User: The target is a probable glutamine-hydrolyzing asparagine synthetase from Dictyostelium discoideum, and the binder is a nanobody.

Target: CGILAILNSLEEASKLRKKALSLSSRLRHRGPDWNGIYQSSDSILTHERLAIVGLENGAQPLLNEDETIALTVNGEIYNHEKLREDLVATGKHTFKTHSDCEPILHLYEDKGDDFVHMLDGDFAFVVYNKKANSFLAARDPIGVVPLYIGWHKDGSIWFSSEMKAIKDDCYKFQPFPPGHYFSSKTK

Starting binder: EVQLLESGGGEVQPGGSLRLSCAASGFTVSSNWISWYRQAPGKQREWVSTIYSGGRTYYAESVKGRFTISRDNAKNTLYLQMSSLRAEDTAVYYCARGPYYLDAFDYWGQGTLVTVKP

In silico complex, binder last:
Amino acid sequence: CGILAILNSLEEASKLRKKALSLSSRLRHRGPDWNGIYQSSDSILTHERLAIVGLENGAQPLLNEDETIALTVNGEIYNHEKLREDLVATGKHTFKTHSDCEPILHLYEDKGDDFVHMLDGDFAFVVYNKKANSFLAARDPIGVVPLYIGWHKDGSIWFSSEMKAIKDDCYKFQPFPPGHYFSSKTK
Amino acid sequence: EVQLLESGGGEVQPGGSLRLSCAASGFTVSSNWISWYRQAPGKQREWVSTIYSGGRTYYAESVKGRFTISRDNAKNTLYLQMSSLRAEDTAVYYCARGPYYLDAFDYWGQGTLVTVKP
């Protein structure tokens, strides 16, 4: 499975989409499965998945109720049942899928940047709120799930499962360190 | 301010035991991911063990069955109990809180040296 996210680009939206689809195809090494895309005027998230992945259902990126928040994620959230129970108990959220990663959407909506410490799992993700124009990326402390971060000349921030999707476009890129998060709110 | 202070390292014979401590201030160990990493001379830092906020623990294969991570919430302190030590366990050991904000100063502390005699 592979993710690509390009956040807050100055590129024209249709050109950004064509570029993202081309780059995302570099992550589709093992499957002909359709890839999900979520796009705003200046940002795009993609996901490439293997057809055989577990009990997860629903296409990625995962979306909240009004589709203002999108999540592209690889990995597993081991404490998803407890997180889901707590979120349902608030009465604010409706879950659309059985994905163990779906709680991340609702935690971001409820808690902003202050939720990553609550996750028990192996993961790499980017969550984006179109309405707030905010995003957050995070990687688990073990670092089994790969993630890279890159900086583009136009000020956009890029995230990908593999360096090959960002190395030709970003002037600076590096592995996203395990046990860290990046937030658009802290620049 | 957040601080992590490692201690308990030293020299030990093969097969011996040590207990490392990581005293935390400025945050609550039970509300965070806390991990042990180690770095041998000339090698990259490697993950050793993690305790998640809910208390679940995980270990690298190279240490599973020999090392135990734990915490004392009253003392706000993390421990790594190491047994059946081997020469390849020689390294500087660091504790780390997560999640850290990327591009902030990573606060690894000075670490504590464990030397397993040949």
């Amino acid at each position: 499975c592979g993710i690509l996210a390009i956040l807050n680009s100055l590129e024209e939206a249709s050109k950004l989409r064509k570029k993202a689809l081309s780059l995302s195809s570099r992550l589709r090494h093992r499957g002909p499965d359709w890839n999900g895309i979520y796009q705003s005027s200046d940002s795009i998230l993609t996901h490439e998945r293997l057809a055989i992945v577990g009990l997860e259902n629903g296409a990625q990126p995962l979306l909240n109720e009004d589709e203002t928040i999108a999540l592209t994620v690889n990995g597993e959230i081991y404490n998803h049942e407890k997180l889901r129970e707590d979120l349902v108990a608030t009465g604010k959220h409706t879950f659309k899928t059985h994905s163990d990663c779906e709680p991340i959407l609702h935690l971001y909506e409820d808690k902003g940047d202050d939720f990553v410490h609550m996750l028990d799992g192996d993961f790499a993700f980017v969550v984006y709120n179109k309405k707030a124009n905010s995003f957050l990326a995070a990687r688990d402390p073990i670092g089994v799930v790969p993630l890279y971060i890159g900086w583009h000349k136009d000020g956009s921030i890029w995230f990908s499962s593999e360096m090959k999707a960002i190395k030709d476009d970003c002037y600076k890129f590096q592995p996203f360190p395990p046990g860290h998060y990046f937030s658009s709110k802290t620049k | 301010e957040v601080q992590l202070l490692e201690s308990g390292g030293g020299e030990v014979q093969p097969g011996g035991s040590l207990r490392l401590s990581c005293a935390a201030s400025g945050f609550t160990v039970s509300s965070n991911w806390i991990s042990w990493y180690r770095q041998a001379p000339g090698k990259q830092r490697e993950w050793v063990s993690t305790i998640y906020s809910g208390g679940r623990t995980y270990y690298a294969e190279s240490v599973k069955g020999r090392f135990t991570i734990s915490r004392d919430n009253a003392k706000n302190t993390l421990y790594l109990q190491m047994s059946s030590l081997r020469a390849e366990d020689t390294a500087v050991y660091y504790c780390a809180r997560g999640p850290y904000y990327l591009d902030a100063f990573d606060y690894w502390g000075q670490g504590t040296l464990v030397t397993v005699k040949p």

Where is the site?

Model: It spans the target's helix around H117, loops bearing D120 and P141, and a strand around Y181. Numbering is sequential along each chain. All structures and binding effects here, however plausible, are computed rather than measured.

User: Binder W33 touches target V116, H117, L119, F123, D140, P141 and G179, D103 grazes W151 and F182, and A104 and F105 lack steady contacts. Do W33Y, D103E, A104S and F105G strengthen the binder's hold?

Model: Yes, predicted binding strengthens, making this mutant the current lead. Y33 touches target H117 and P141 and pairs backbones with H117, to which binder N32 also hydrogen-bonds. No single substitution can take the credit.

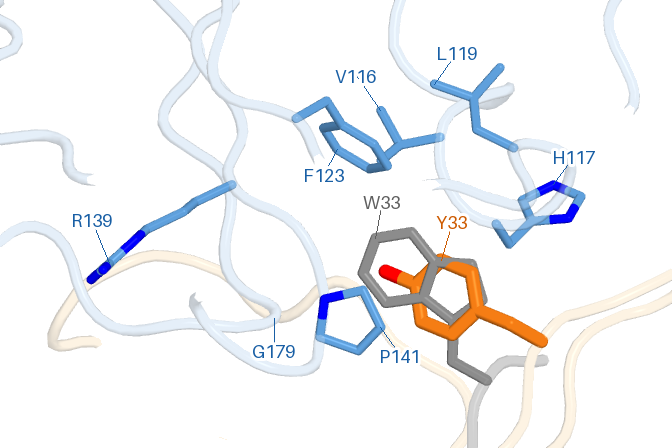
W33Y near target H117 and P141, with the old side chain gray, the new orange and target residues blue. Only one of the repeated predictions is pictured each time, with dashes for its possible hydrogen bonds; the text goes by what most predictions agree on, which may be fewer bonds.

User: Binder E103 skims target K172 and Q174, while S104 and G105 have no steady partners. Should E103W, S104G and G105T keep, gain or lose binding?

Model: A gain is predicted, and this becomes the current lead. W103 rests against target W151 and F182, so aromatic packing may contribute.

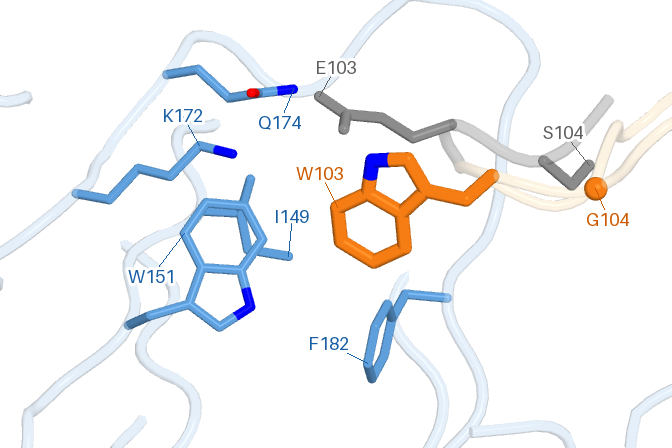
E103W and S104G near target W151 and F182.

User: Does W103E alone, replacing that tryptophan, make the binder stickier?

Model: No, it is modelled as probably less sticky, so the lead stands. Glutamate keeps target W151 but loses F182, suggesting the broad ring helps.

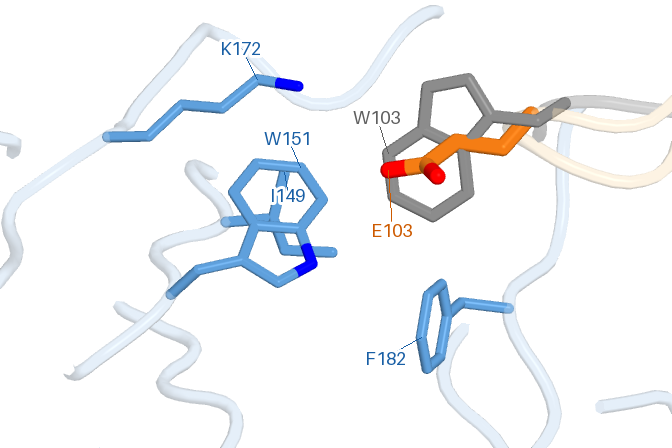
W103E near target W151 and F182.

User: Do W103D, G104E and T105Y, replacing the same tryptophan and its contact-free neighbors, strengthen the hold?

Model: No, predicted binding is far weaker, and the mutant is dropped. No reliable pose emerges, though two acids might suit this nonpolar patch poorly.

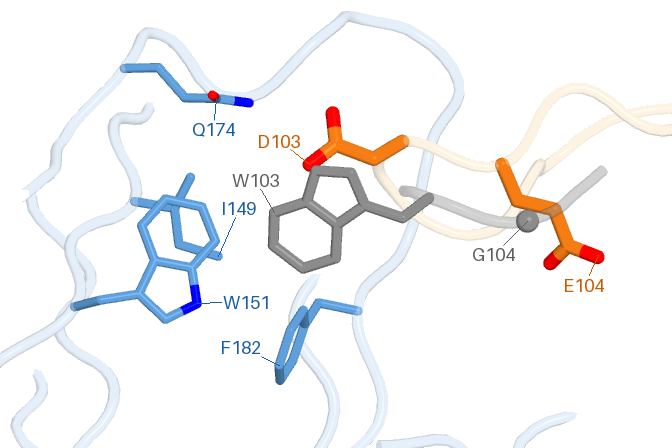
W103D and G104E near target I149, W151 and F182.

User: Binder Y33 touches target H117 and P141; Y52 touches Y78, D120, G121 and P141; R56 meets Y78; and Y58 meets I142. What is expected from Y33W, Y52N, R56F and Y58T?

Model: A large predicted loss, leaving the lead unchanged. The binder cannot be placed reliably. Removing two CDR2 tyrosines may cost packing, but their effects are not isolated.

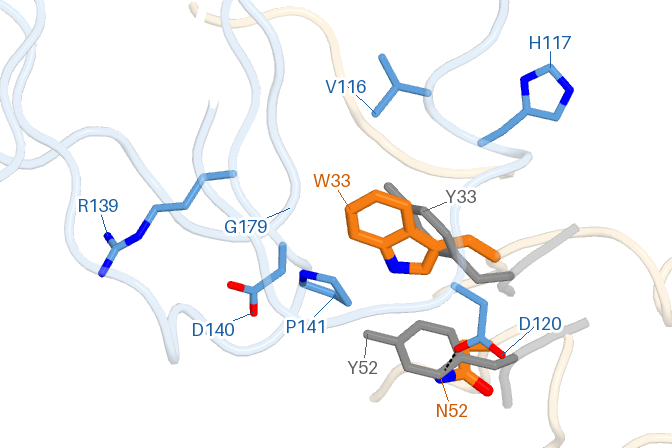
Y33W and Y52N near target H117, D120 and P141.

User: Binder N32 hydrogen-bonds to target H117, and G54's backbone to D120. W103 covers target W151 and F182, while T105 is free. Do N32S, G54T, W103E and T105S make it stickier?

Model: Yes, slightly stickier in the predictions, and this becomes the current lead. S32 and T54 both pack and hydrogen-bond, with target H117 and D120 respectively, perhaps offsetting the lost tryptophan.

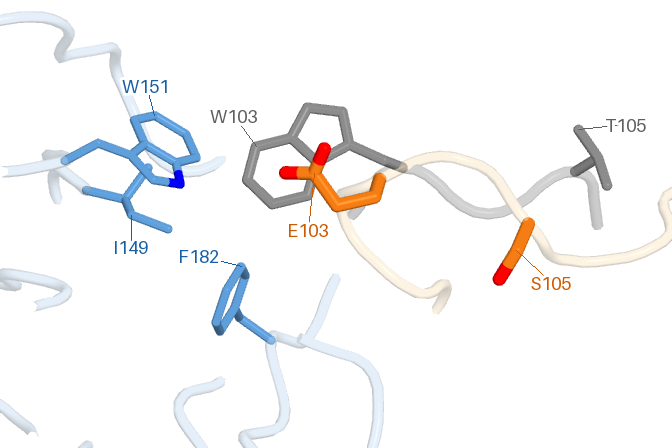
W103E and T105S near target W151 and F182.

User: Binder Y101 lies against target Y181 and F182 and hydrogen-bonds to T186, while S105 has no steady partner. Do Y101V and S105F strengthen the hold?

Model: No, predicted binding stays roughly level, so the lead stands. Valine still touches target Y181 and T186, suggesting the tyrosine's ring and hydroxyl are dispensable.

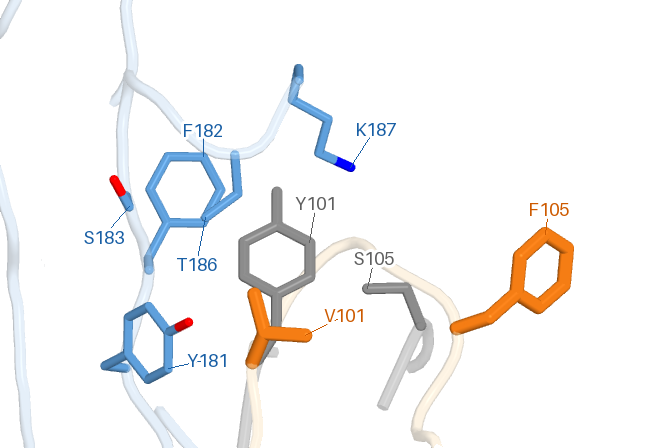
Y101V and S105F near target Y181 and T186.

User: Binder E103 only brushes target W151 and F182. Should E103Y keep, gain or lose binding?

Model: It is expected to keep it, and is not adopted. Tyrosine meets target W151 and hydrogen-bonds to Q174, but contacts lapse elsewhere. Apparently a ring here does not guarantee a gain.

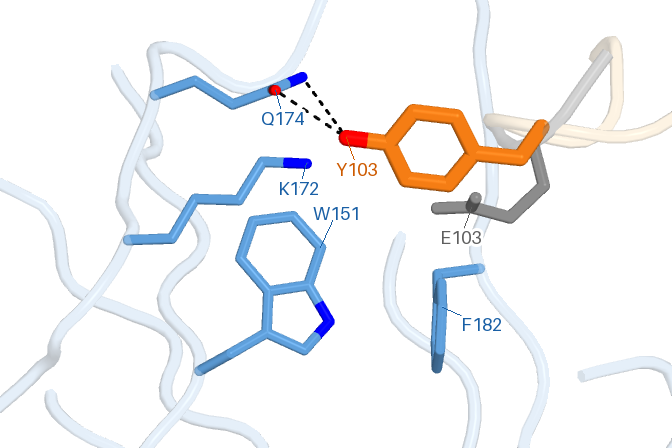
E103Y near target W151 and Q174.

User: Do Y101T and S105F, replacing the tyrosine on target Y181, F182 and T186 and the free serine, make it stickier?

Model: No, it is predicted to be far less sticky, and is dropped. T101 touches only target Y181, and F105 nothing steadily. Binder S32 loses its hydrogen bond to target H117, and binder R97 its salt bridge to D114, which may contribute.

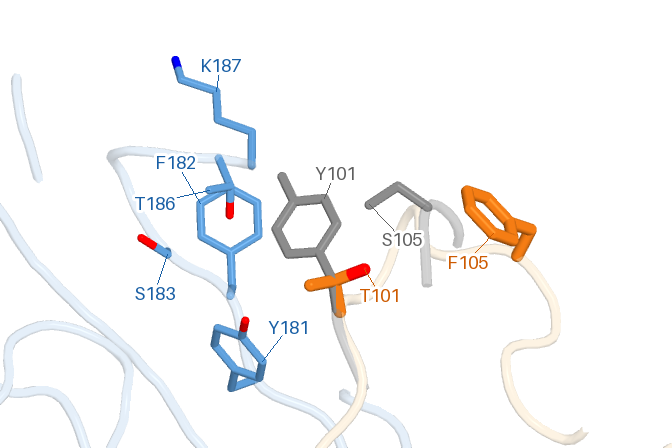
Y101T and S105F near target Y181 and T186.

User: Binder framework residue A60 has no lasting target contact. Does A60Y, together with Y101T and S105F, strengthen the hold?

Model: No, predicted binding is weaker than in the current lead, which stays. Y60 finds no partner, and binder Y52 loses its hydrogen bond to target G121, possibly loosening CDR2.

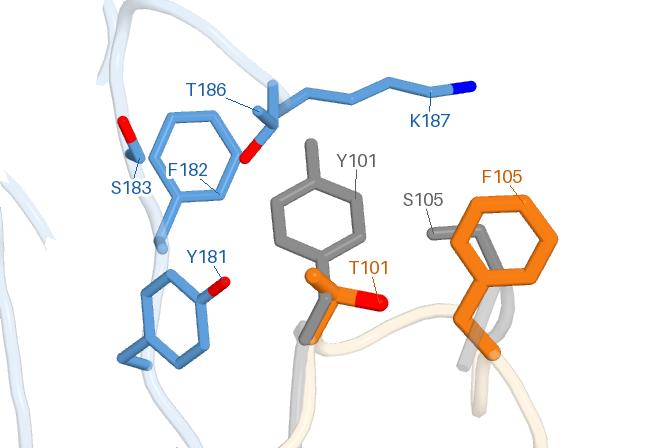
Y101T and S105F near target Y181 and F182.

User: Binder T28 also lacks a steady partner. Should T28D with Y101T and S105F keep, gain or lose binding?

Model: It is expected to lose binding, so the lead stands. D28 adds no contact, and the binder's links from Y52 to target G121 and from R97 to target D114 lapse, perhaps explaining the loss.

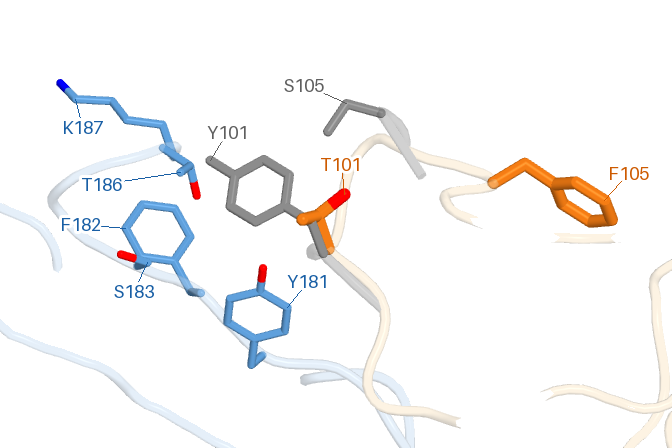
Y101T and S105F near target Y181 and S183.

User: Does Y101T alone, at the contact with target Y181, F182 and T186, make it stickier?

Model: Yes, it is modelled as slightly stickier and becomes the current lead. T101 keeps only target Y181, while binder S53 gains a possibly helpful hydrogen bond to target N79. This implicates S105F in the losses alongside T101, although its pairing with V101 is neutral. F105 has no steady contacts to explain that difference.

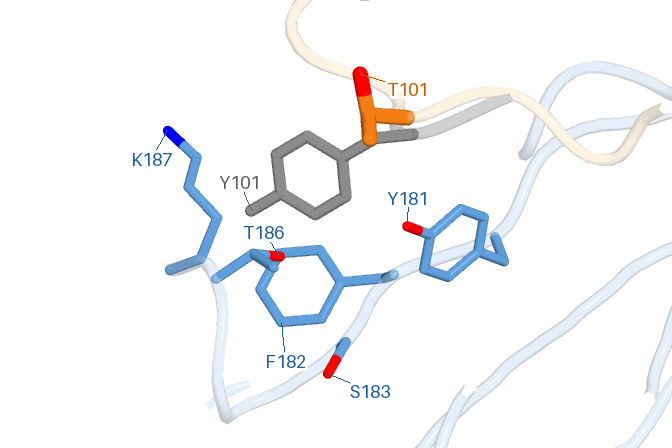
Y101T near target Y181 and T186.

User: Binder E103 now rests on target K187, with G104 and S105 free. Do E103G, G104S and S105E strengthen the hold?

Model: No, predicted binding is far weaker, and the mutant is dropped. G103 merely grazes target H180, and binder S32, S53 and R97 lose polar links to target H117, N79 and D114. Moving the flexible glycine may reshape CDR3 and shift the binder.

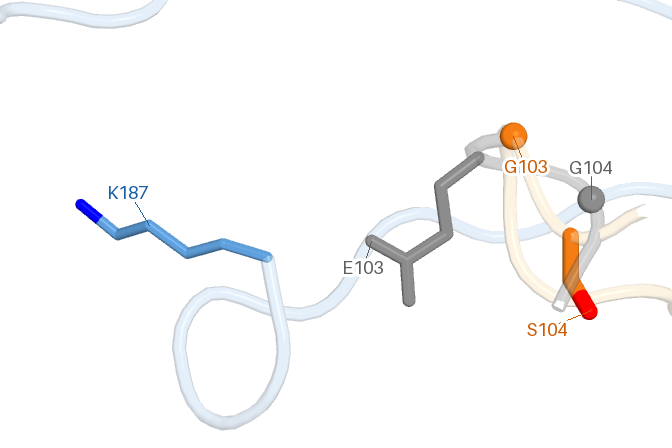
E103G and G104S near target K187.

User: Binder S31 skims target H117 and M118, and S32 nestles against H117 with a hydrogen bond. What is expected from S31I and S32L?

Model: A large predicted loss, so the lead stands. Both new residues contact target H117, but position 32 loses its hydrogen bond and binder Y33 its backbone pairing there. Bulky nonpolar side chains may crowd this helix.

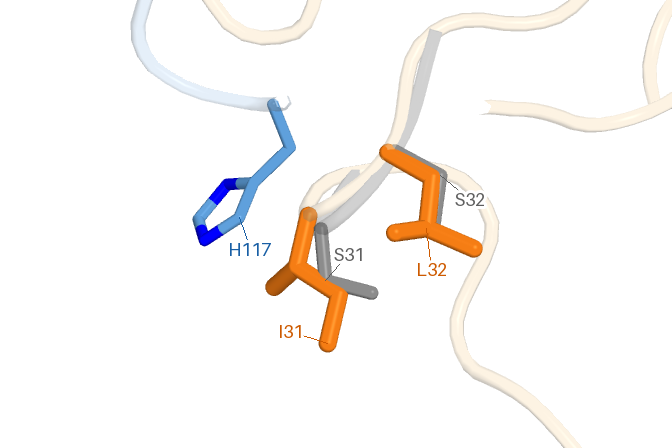
S31I and S32L near target H117, with the old binder laid onto the new pose.

User: Which design is best overall, and what does this target want?

Model: The lead that gains Y101T alone is best, with predicted binding far better than the start. It carries N32S, W33Y, G54T, Y101T, D103E, A104G and F105S.

Final binder: EVQLLESGGGEVQPGGSLRLSCAASGFTVSSSYISWYRQAPGKQREWVSTIYSTGRTYYAESVKGRFTISRDNAKNTLYLQMSSLRAEDTAVYYCARGPYTLEGSDYWGQGTLVTVKP

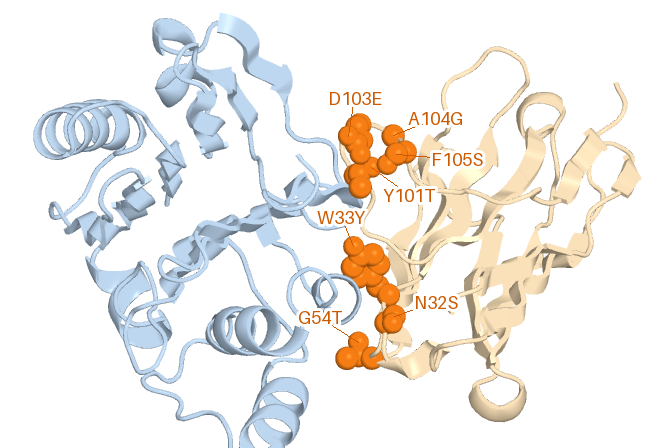
The final complex, with the target pale blue, the binder pale orange and side chains differing from the start as orange spheres.

The predictions favor small, polar S32 and aromatic Y33 against target H117, with positively charged R97 reaching target D114. In CDR2, they favor Y52, T54 and R56 around target D120, and S53 bonding to target N79. The binder's W47 and Y58 rings cover target I142.

In CDR3, P99 packs between the target's helix and strand, Y100 pairs backbones with target G179 and Y181, and nonpolar L102 sits among target I149, F176, P177 and F182, though these three binder positions are never varied. Threonine suffices at binder position 101, and 103 accepts glutamate or an aromatic, with tryptophan probably ahead of glutamate.

The predictions disfavor bulky nonpolar residues at binder positions 31 and 32 together, the combined replacement of 33, 52, 56 and 58, and F105 alongside T101. They also disfavor both rewrites of 103 to 105 that put an acid at 104 or 105, suggesting that even loop positions without target contacts need care.